How does a small protein grip a surface where hydrophobic side chains lie among amides and charges of both signs? Covering the oily groups releases water, but any polar group buried along with them needs a new partner. This is the problem posed by a patch of helices and loops on a nucleoside-diphosphate sugar epimerase from Vibrionales. All structures and binding effects described here are computed predictions, not experimental findings.

Target sequence: MSINGDKTSVVIAGATGLIGHHVLRLLINEPAVEHIYALSRRALGEEFHSNKLDTLIHNDLQVTSWDDTKATPNLGIICLGTTKKKAGSKEALRKIDVELVSQVAQSMKFLGVQRVAVVSSYGASPDSYSHYLRCKGKMEQNLKRIGFKQLFIARPGPLVGERAEPRTDEKLLQRVFPLISPLMFGKFKNLRPIQSEDVAKAILFRLFENNFQSIEIYTSTDMLNLLAKYH

Starting minibinder, 77 residues: MSRKPILIPFIGSEDLIVSQLSVFIRPGDIEKFLENATIYEKIEYTEEDKEKLKKIAKKVSEKTGVDLDEILKVILD

Folding the sequences together gives this model.
Amino acid sequence: MSINGDKTSVVIAGATGLIGHHVLRLLINEPAVEHIYALSRRALGEEFHSNKLDTLIHNDLQVTSWDDTKATPNLGIICLGTTKKKAGSKEALRKIDVELVSQVAQSMKFLGVQRVAVVSSYGASPDSYSHYLRCKGKMEQNLKRIGFKQLFIARPGPLVGERAEPRTDEKLLQRVFPLISPLMFGKFKNLRPIQSEDVAKAILFRLFENNFQSIEIYTSTDMLNLLAKYH
Amino acid sequence: MSRKPILIPFIGSEDLIVSQLSVFIRPGDIEKFLENATIYEKIEYTEEDKEKLKKIAKKVSEKTGVDLDEILKVILD
């Protein structure tokens, strides 16, 4: 799938995460993608080796130099995030999920990125009682203010897929979901689990479509419906 | 110049913003930076924000050699 038949270049952050590694593999294999800039704290694994891919290494994921030899990325993809357990505290979680994500998006704007996808969560709100969802809501507010031509906000429900250390609440939900799935109608259908690979595909399919709105919020159901359009 | 000014979202420290802008605001190349700018939000800075922007612009000018008034037109105009 091509944007206007022309090739494009992409900047991605969080490429080693659960969703992000699927996104990176899809980007590497996409003929419409000319070049990929991965913002990372360290070198990516050899399984991602590609002549399309440059890793921009910086501890705070910042771009420190740019010149006319580099193709300007039109698309940005942000798959950053952590949990309270991995971050060690509520403040550490906020520094990653709100501050770092927002700083990366601001850098992408200055790079010339016009269209961005970001991974949030179902229930994200700056007024949520959940610290995690409140952080996601505040992050979404920050990114809306930046003024991308398109901001695609993926709000998946519980993720299903390979994870080295799944969160306990996600594990529990995965085990009980089949028992309650007949009750998942209306507002509750957006709590249904979704594969991390399907989130990644939905992001790519949506960013490569030519007809978009400035702010787009896709739940699990919306992403699955998008994928059904492409089989 | 007829395009809208770049919205600066004030994410992070002043030094971070100066560092980010200085990568892309270069002598003779500021027009290329502006071609990709799009503003969809309200563009009313407070007086405090305007003072922050002037301070940022001065530091970017010192770091890049780009004329201060040219940077101010990009950011405030």

Each variant is built from, and compared with, the best design so far, called the reference.

L16T+L21T changes two leucines in the binder's first helix: Leu16 rests against target Gln62 and Gln103, and Leu21 against target Phe110. If these replacements go ahead, the reference is predicted to remain much the better binder. The variant has no reliable pose. Threonine is smaller, more polar and less suited to helices, so packing and fold may both suffer, though neither replacement can be singled out.

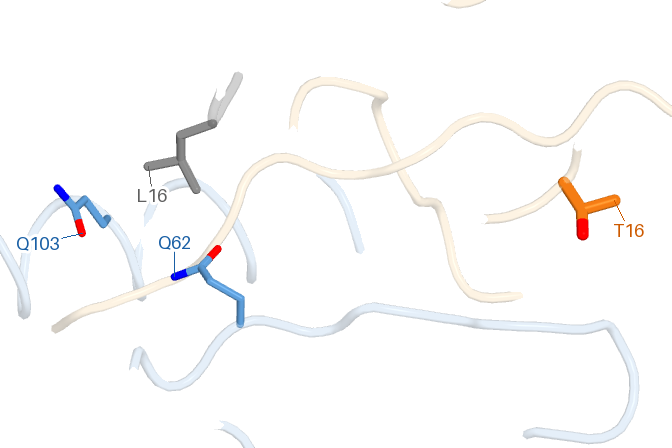
L16T overlaid on the earlier pose near target Gln62 and Gln103, with the old side chain gray, the new one orange and target residues blue. Each close-up shows one of several predicted models, with close polar atoms joined by dashes; the description keeps to bonds found in a majority of the models.

I11P replaces a loop isoleucine that touches target Ser102, Gln103, Gln106 and Ile146, with a backbone hydrogen bond to Gln106. The predicted effect on binding, judged against the reference, is a large reduction. No dependable complex emerges. Proline probably covers less of the patch and constrains the loop unfavorably.

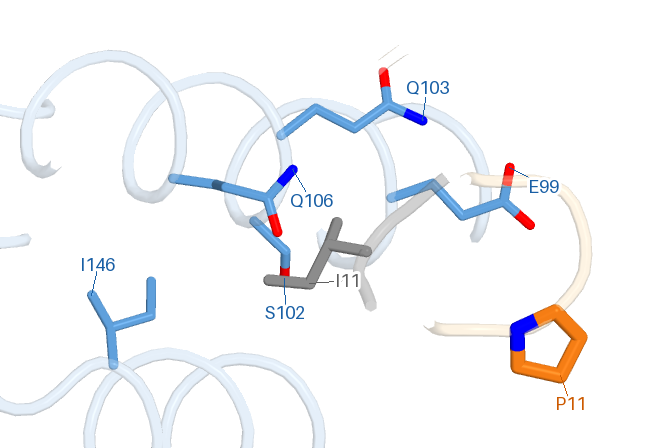
I11P overlaid on the earlier pose beside target Ser102, Gln103, Gln106 and Ile146.

P9D+F33I alters binder Pro9, a loop residue against target Gln106 and Ile146, and binder Phe33, which grazes target Phe110 from the second helix. Against the reference, the variant loses on predicted affinity. Its placement is uncertain. A carboxylate beside a hydrophobic residue may be costly, as may losing the aromatic ring.

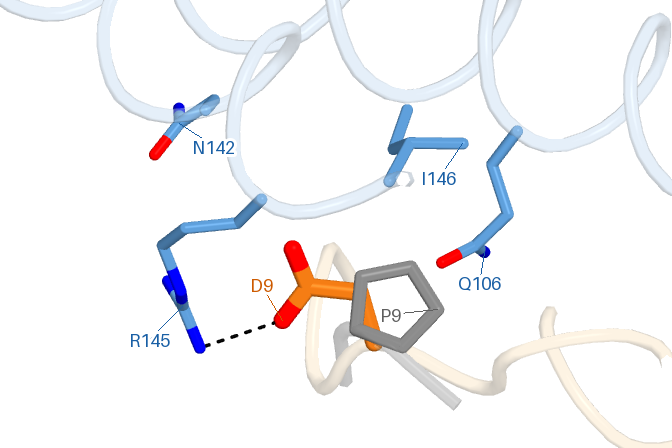
P9D with target Gln106, Asn142, Arg145 and Ile146.

Q20S shortens a first-helix glutamine that hydrogen-bonds to target Gln62, Gln106 and the Gln103 backbone while touching Ser107 and Phe110. With this replacement, the reference is expected to stay the better binder. The variant finds no settled position, and serine is probably too short to bridge those partners.

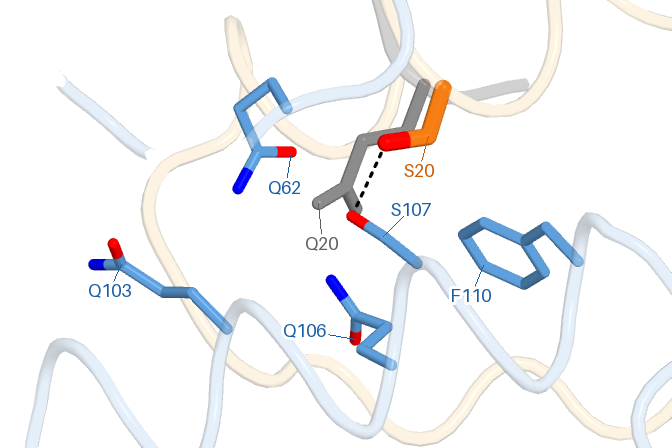
Q20S among target Gln62, Gln103, Gln106, Ser107 and Phe110.

Y40F removes the hydroxyl from a loop tyrosine lying against target Lys149. The modelled effect on binding is a large reduction from the reference. No trustworthy pose remains. The hydroxyl seems to matter, although the contacts do not explain why.

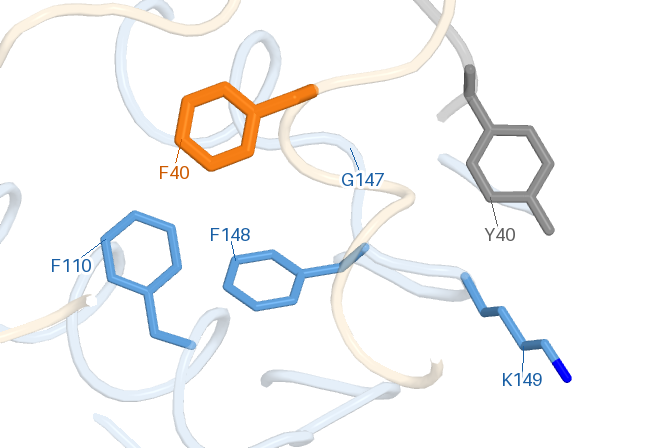
Y40F overlaid on the earlier pose near target Phe110, Gly147, Phe148 and Lys149.

V23L enlarges a first-helix valine that meets the target loop at Thr64, Ser65 and Trp66. Against the reference, the variant loses heavily on computed affinity. Its binding geometry is unresolved, but compact valine may suit this loop better than a longer side chain.

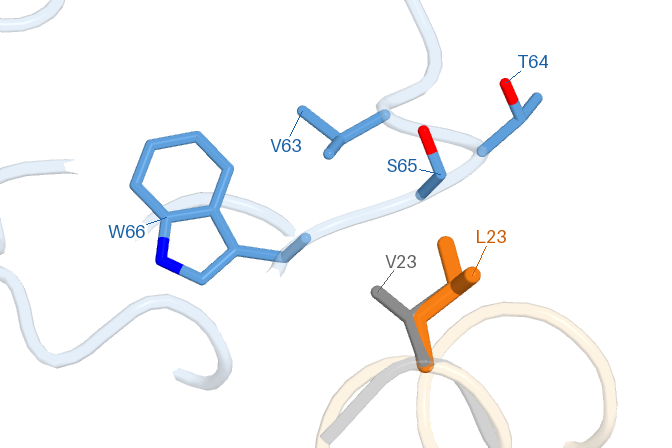
V23L overlaid on the earlier pose alongside target Val63 through Trp66.

D29R reverses the charge of a loop aspartate close to target Asp68. If it goes ahead, the reference is predicted to be far outperformed as a binder. The new Arg29 lies against Asp68 and forms a salt bridge with it, so attraction likely takes the place of repulsion. Binder Phe24 also reaches target Val63, and binder Asn36 touches target Leu111 and hydrogen-bonds to its backbone. This variant becomes the reference.

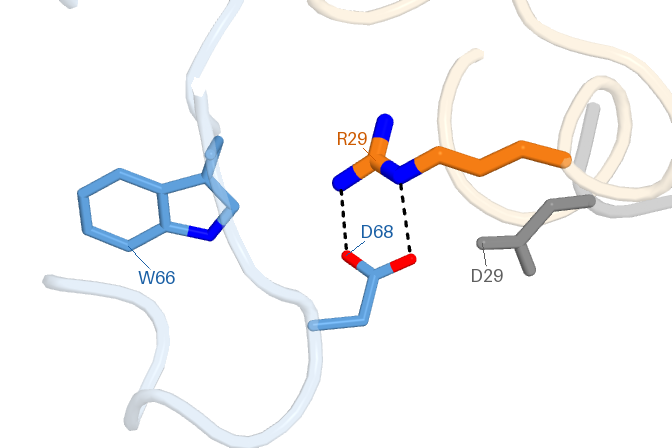
D29R beside target Trp66 and Asp68.

R26P+R29K replaces two loop arginines, both salt-bridged to target Asp68. The predicted effect on binding, judged against the new reference, is a large reduction. Binder Pro26 makes no lasting contact, Lys29 instead hydrogen-bonds to the backbone of target Trp66, and binder Asn36 loses target Leu111 and Gln114. Losing the salt bridges is a plausible cause, though proline may also distort the loop.

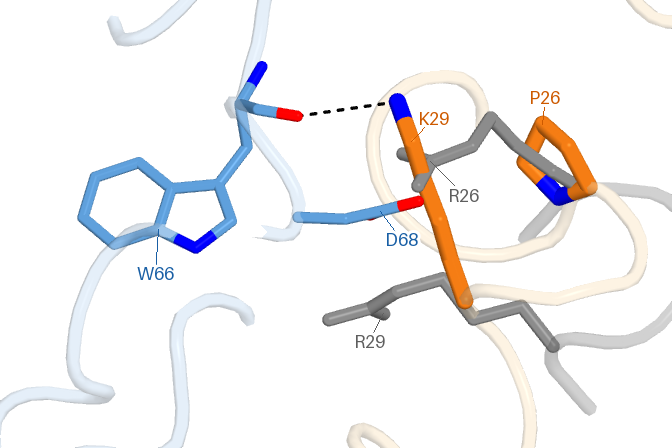
R26P+R29K beside target Trp66 and Asp68.

L21K puts a charge where the first-helix leucine meets target Phe110. Against the reference, the variant loses by a wide margin on predicted affinity. It cannot be placed reliably. Together with the earlier threonine pair, this suggests that position 21 needs a hydrophobic side chain.

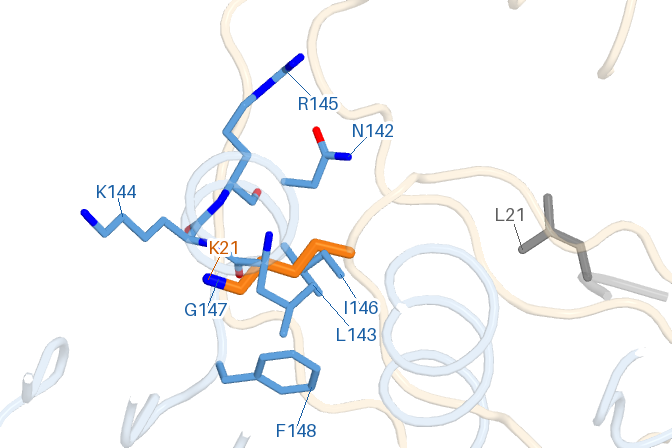
L21K overlaid on the earlier pose, with target Asn142 through Phe148.

P9N+V23L changes the proline against target Gln106 and Ile146 and the valine against target Thr64 and Ser65. If both go ahead, the reference is expected to remain the stronger binder. Binder Asn9 touches Gln106 and makes a backbone hydrogen bond to it, while binder Leu23 adds target Val63. However, binder Ile11 loses its hold on Gln106. Leucine may again be the liability, but the pairing leaves that open.

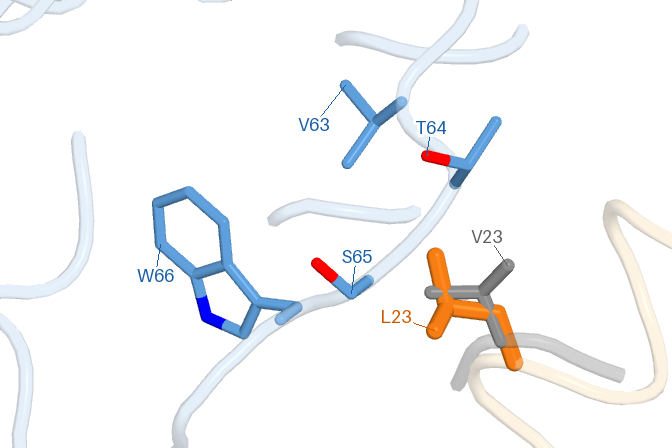
V23L alongside target Val63, Thr64, Ser65 and Trp66.

E35T replaces a second-helix glutamate that only brushes target Gln114. Judged against the reference, the computed effect on binding is about neutral. Threonine makes similarly faint contact, probably because the position is peripheral. Small shifts elsewhere, including a salt bridge from binder Lys32 to target Asp68, bring no net gain, and Glu35 stays.

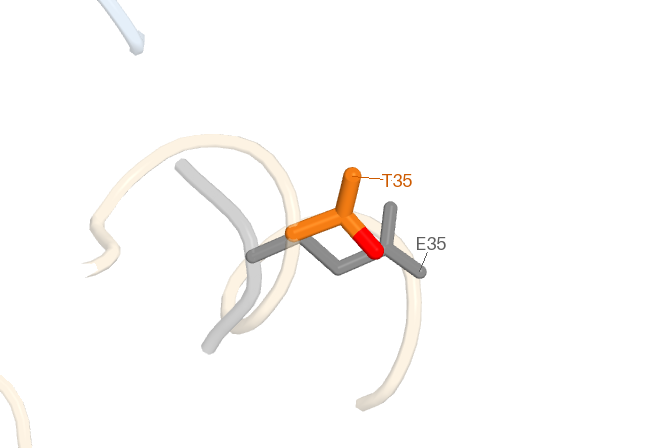
E35T, with no target residue near enough to draw.

G12L+N36T alters a loop glycine that skims target Gln103 and a second-helix asparagine that touches target Leu111 and Gly112, with hydrogen bonds to Leu111 and Gln114. Against the reference, the variant loses on modelled affinity. Binder Leu12 covers target Ser102, Gln103 and Gln106, while neighboring Ile11 loses contacts there, and binder Thr36 keeps only glancing ones. Displacement of Ile11, the lost asparagine bonds, or both could be responsible.

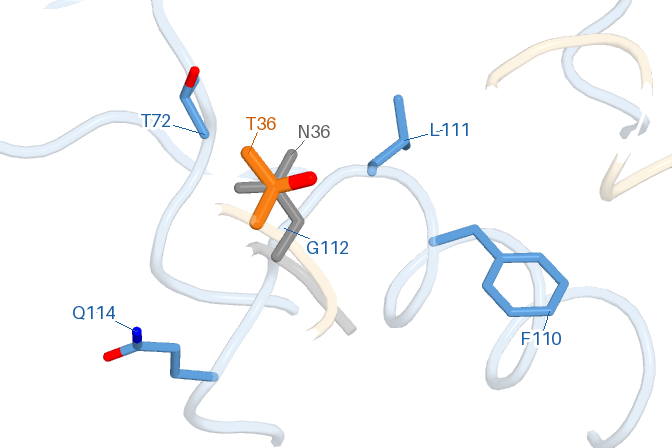
N36T near target Thr72, Phe110, Leu111, Gly112 and Gln114.

P9I puts isoleucine in place of the loop proline beside target Gln106 and Ile146. If it goes ahead, the reference is predicted to be roughly matched as a binder. Binder Ile9 touches target Arg145 and makes a backbone hydrogen bond to Gln106, while binder Ile11 trades Gln106 for target Glu99 and Asn142. Gains and losses appear to cancel, and Pro9 stays.

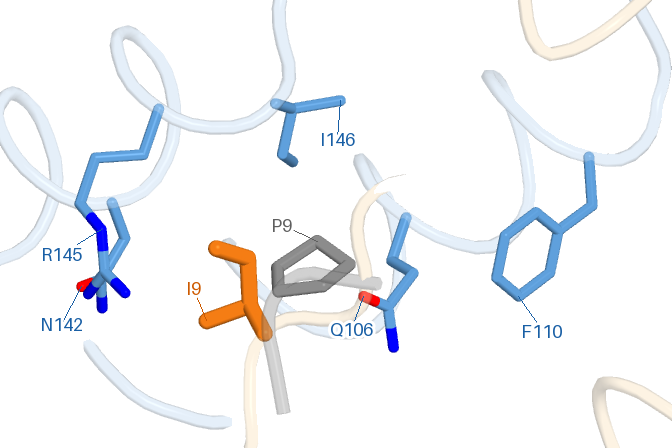
P9I with target Gln106, Phe110, Asn142, Arg145 and Ile146.

M1K+P5G changes two residues in the binder's N-terminal loop, neither in sustained contact with the target. The predicted effect on binding, judged against the reference, is an improvement. Neither new residue holds a steady contact either. Elsewhere, binder Leu7 reaches target Lys109, and binder Phe10 gains target Asn142 and a backbone hydrogen bond to Gln106, while binder Gln20 and Asn36 shed some contacts. The loop may settle differently, though neither replacement can take sole credit. Both enter the reference.

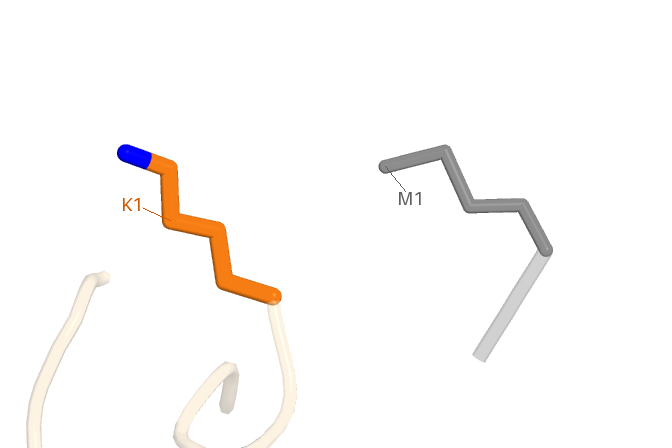
M1K, with the old binder overlaid on the new pose and no target residue near enough to draw.

F10L trims a loop phenylalanine that lies against target Asn142, Arg145 and Ile146 and has a backbone hydrogen bond to Gln106. Against the reference, the variant wins on predicted affinity. Leucine keeps only the hydrogen bond, and binder Leu7 loses contacts, but binder Ile8 and Gln20 now meet target Phe110, and binder Pro9 meets target Ile146. The smaller side chain may let its neighbors sit better. F10L is carried forward.

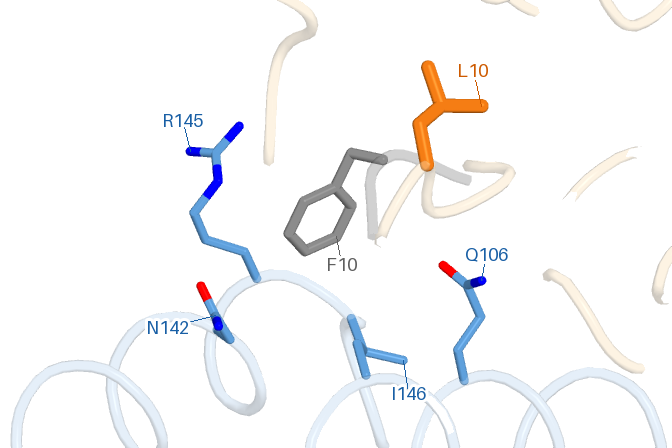
F10L with target Gln106, Asn142, Arg145 and Ile146.

K32R replaces a second-helix lysine hydrogen-bonded to target Thr72. With this replacement, the reference is expected to be about equalled as a binder. Arginine forms a salt bridge with target Asp68 instead, perhaps adding little because that carboxylate already has arginine partners. Lys32 stays.

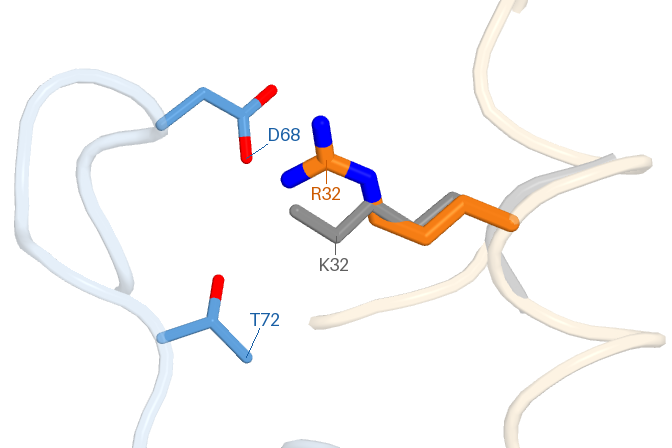
K32R near target Asp68 and Thr72.

The best design overall carries M1K+P5G+F10L+D29R. Its interface is modelled with confidence, and it is predicted to bind far better than the start.

Final sequence: KSRKGILIPLIGSEDLIVSQLSVFIRPGRIEKFLENATIYEKIEYTEEDKEKLKKIAKKVSEKTGVDLDEILKVILD

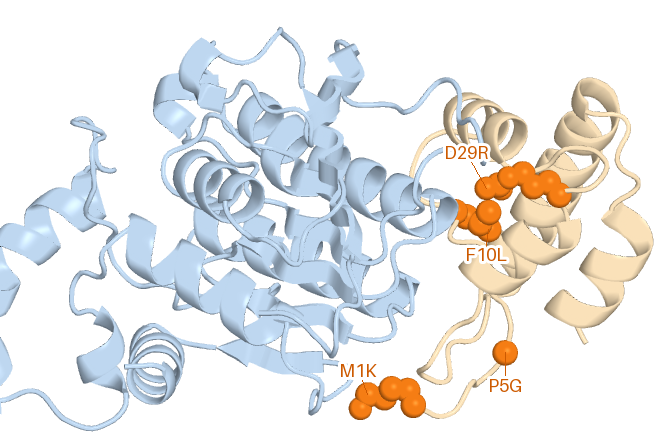
The final complex, with the target pale blue, the binder pale orange and side chains that differ from the start as orange spheres.

The predictions favor a binder that surrounds target Phe110 with hydrophobic side chains, here Ile8, Pro9, Leu21, Phe24 and Phe33, and sets Ile11 against target Ser102, Gln106 and Ile146. The target's amides call for hydrogen-bond partners: binder Gln20 spans Gln62 and Gln106, and binder positions 10 and 11 add backbone bonds to Gln106. Arginines at binder positions 26 and 29 suit target Asp68. Elsewhere on the binder, the preference is for valine over leucine at 23, tyrosine over phenylalanine at 40, leucine over phenylalanine at 10, and Lys1 together with Gly5. The predictions argue against an acid facing target Asp68, lysine at 21, proline at 11 and a side chain as short as serine at 20.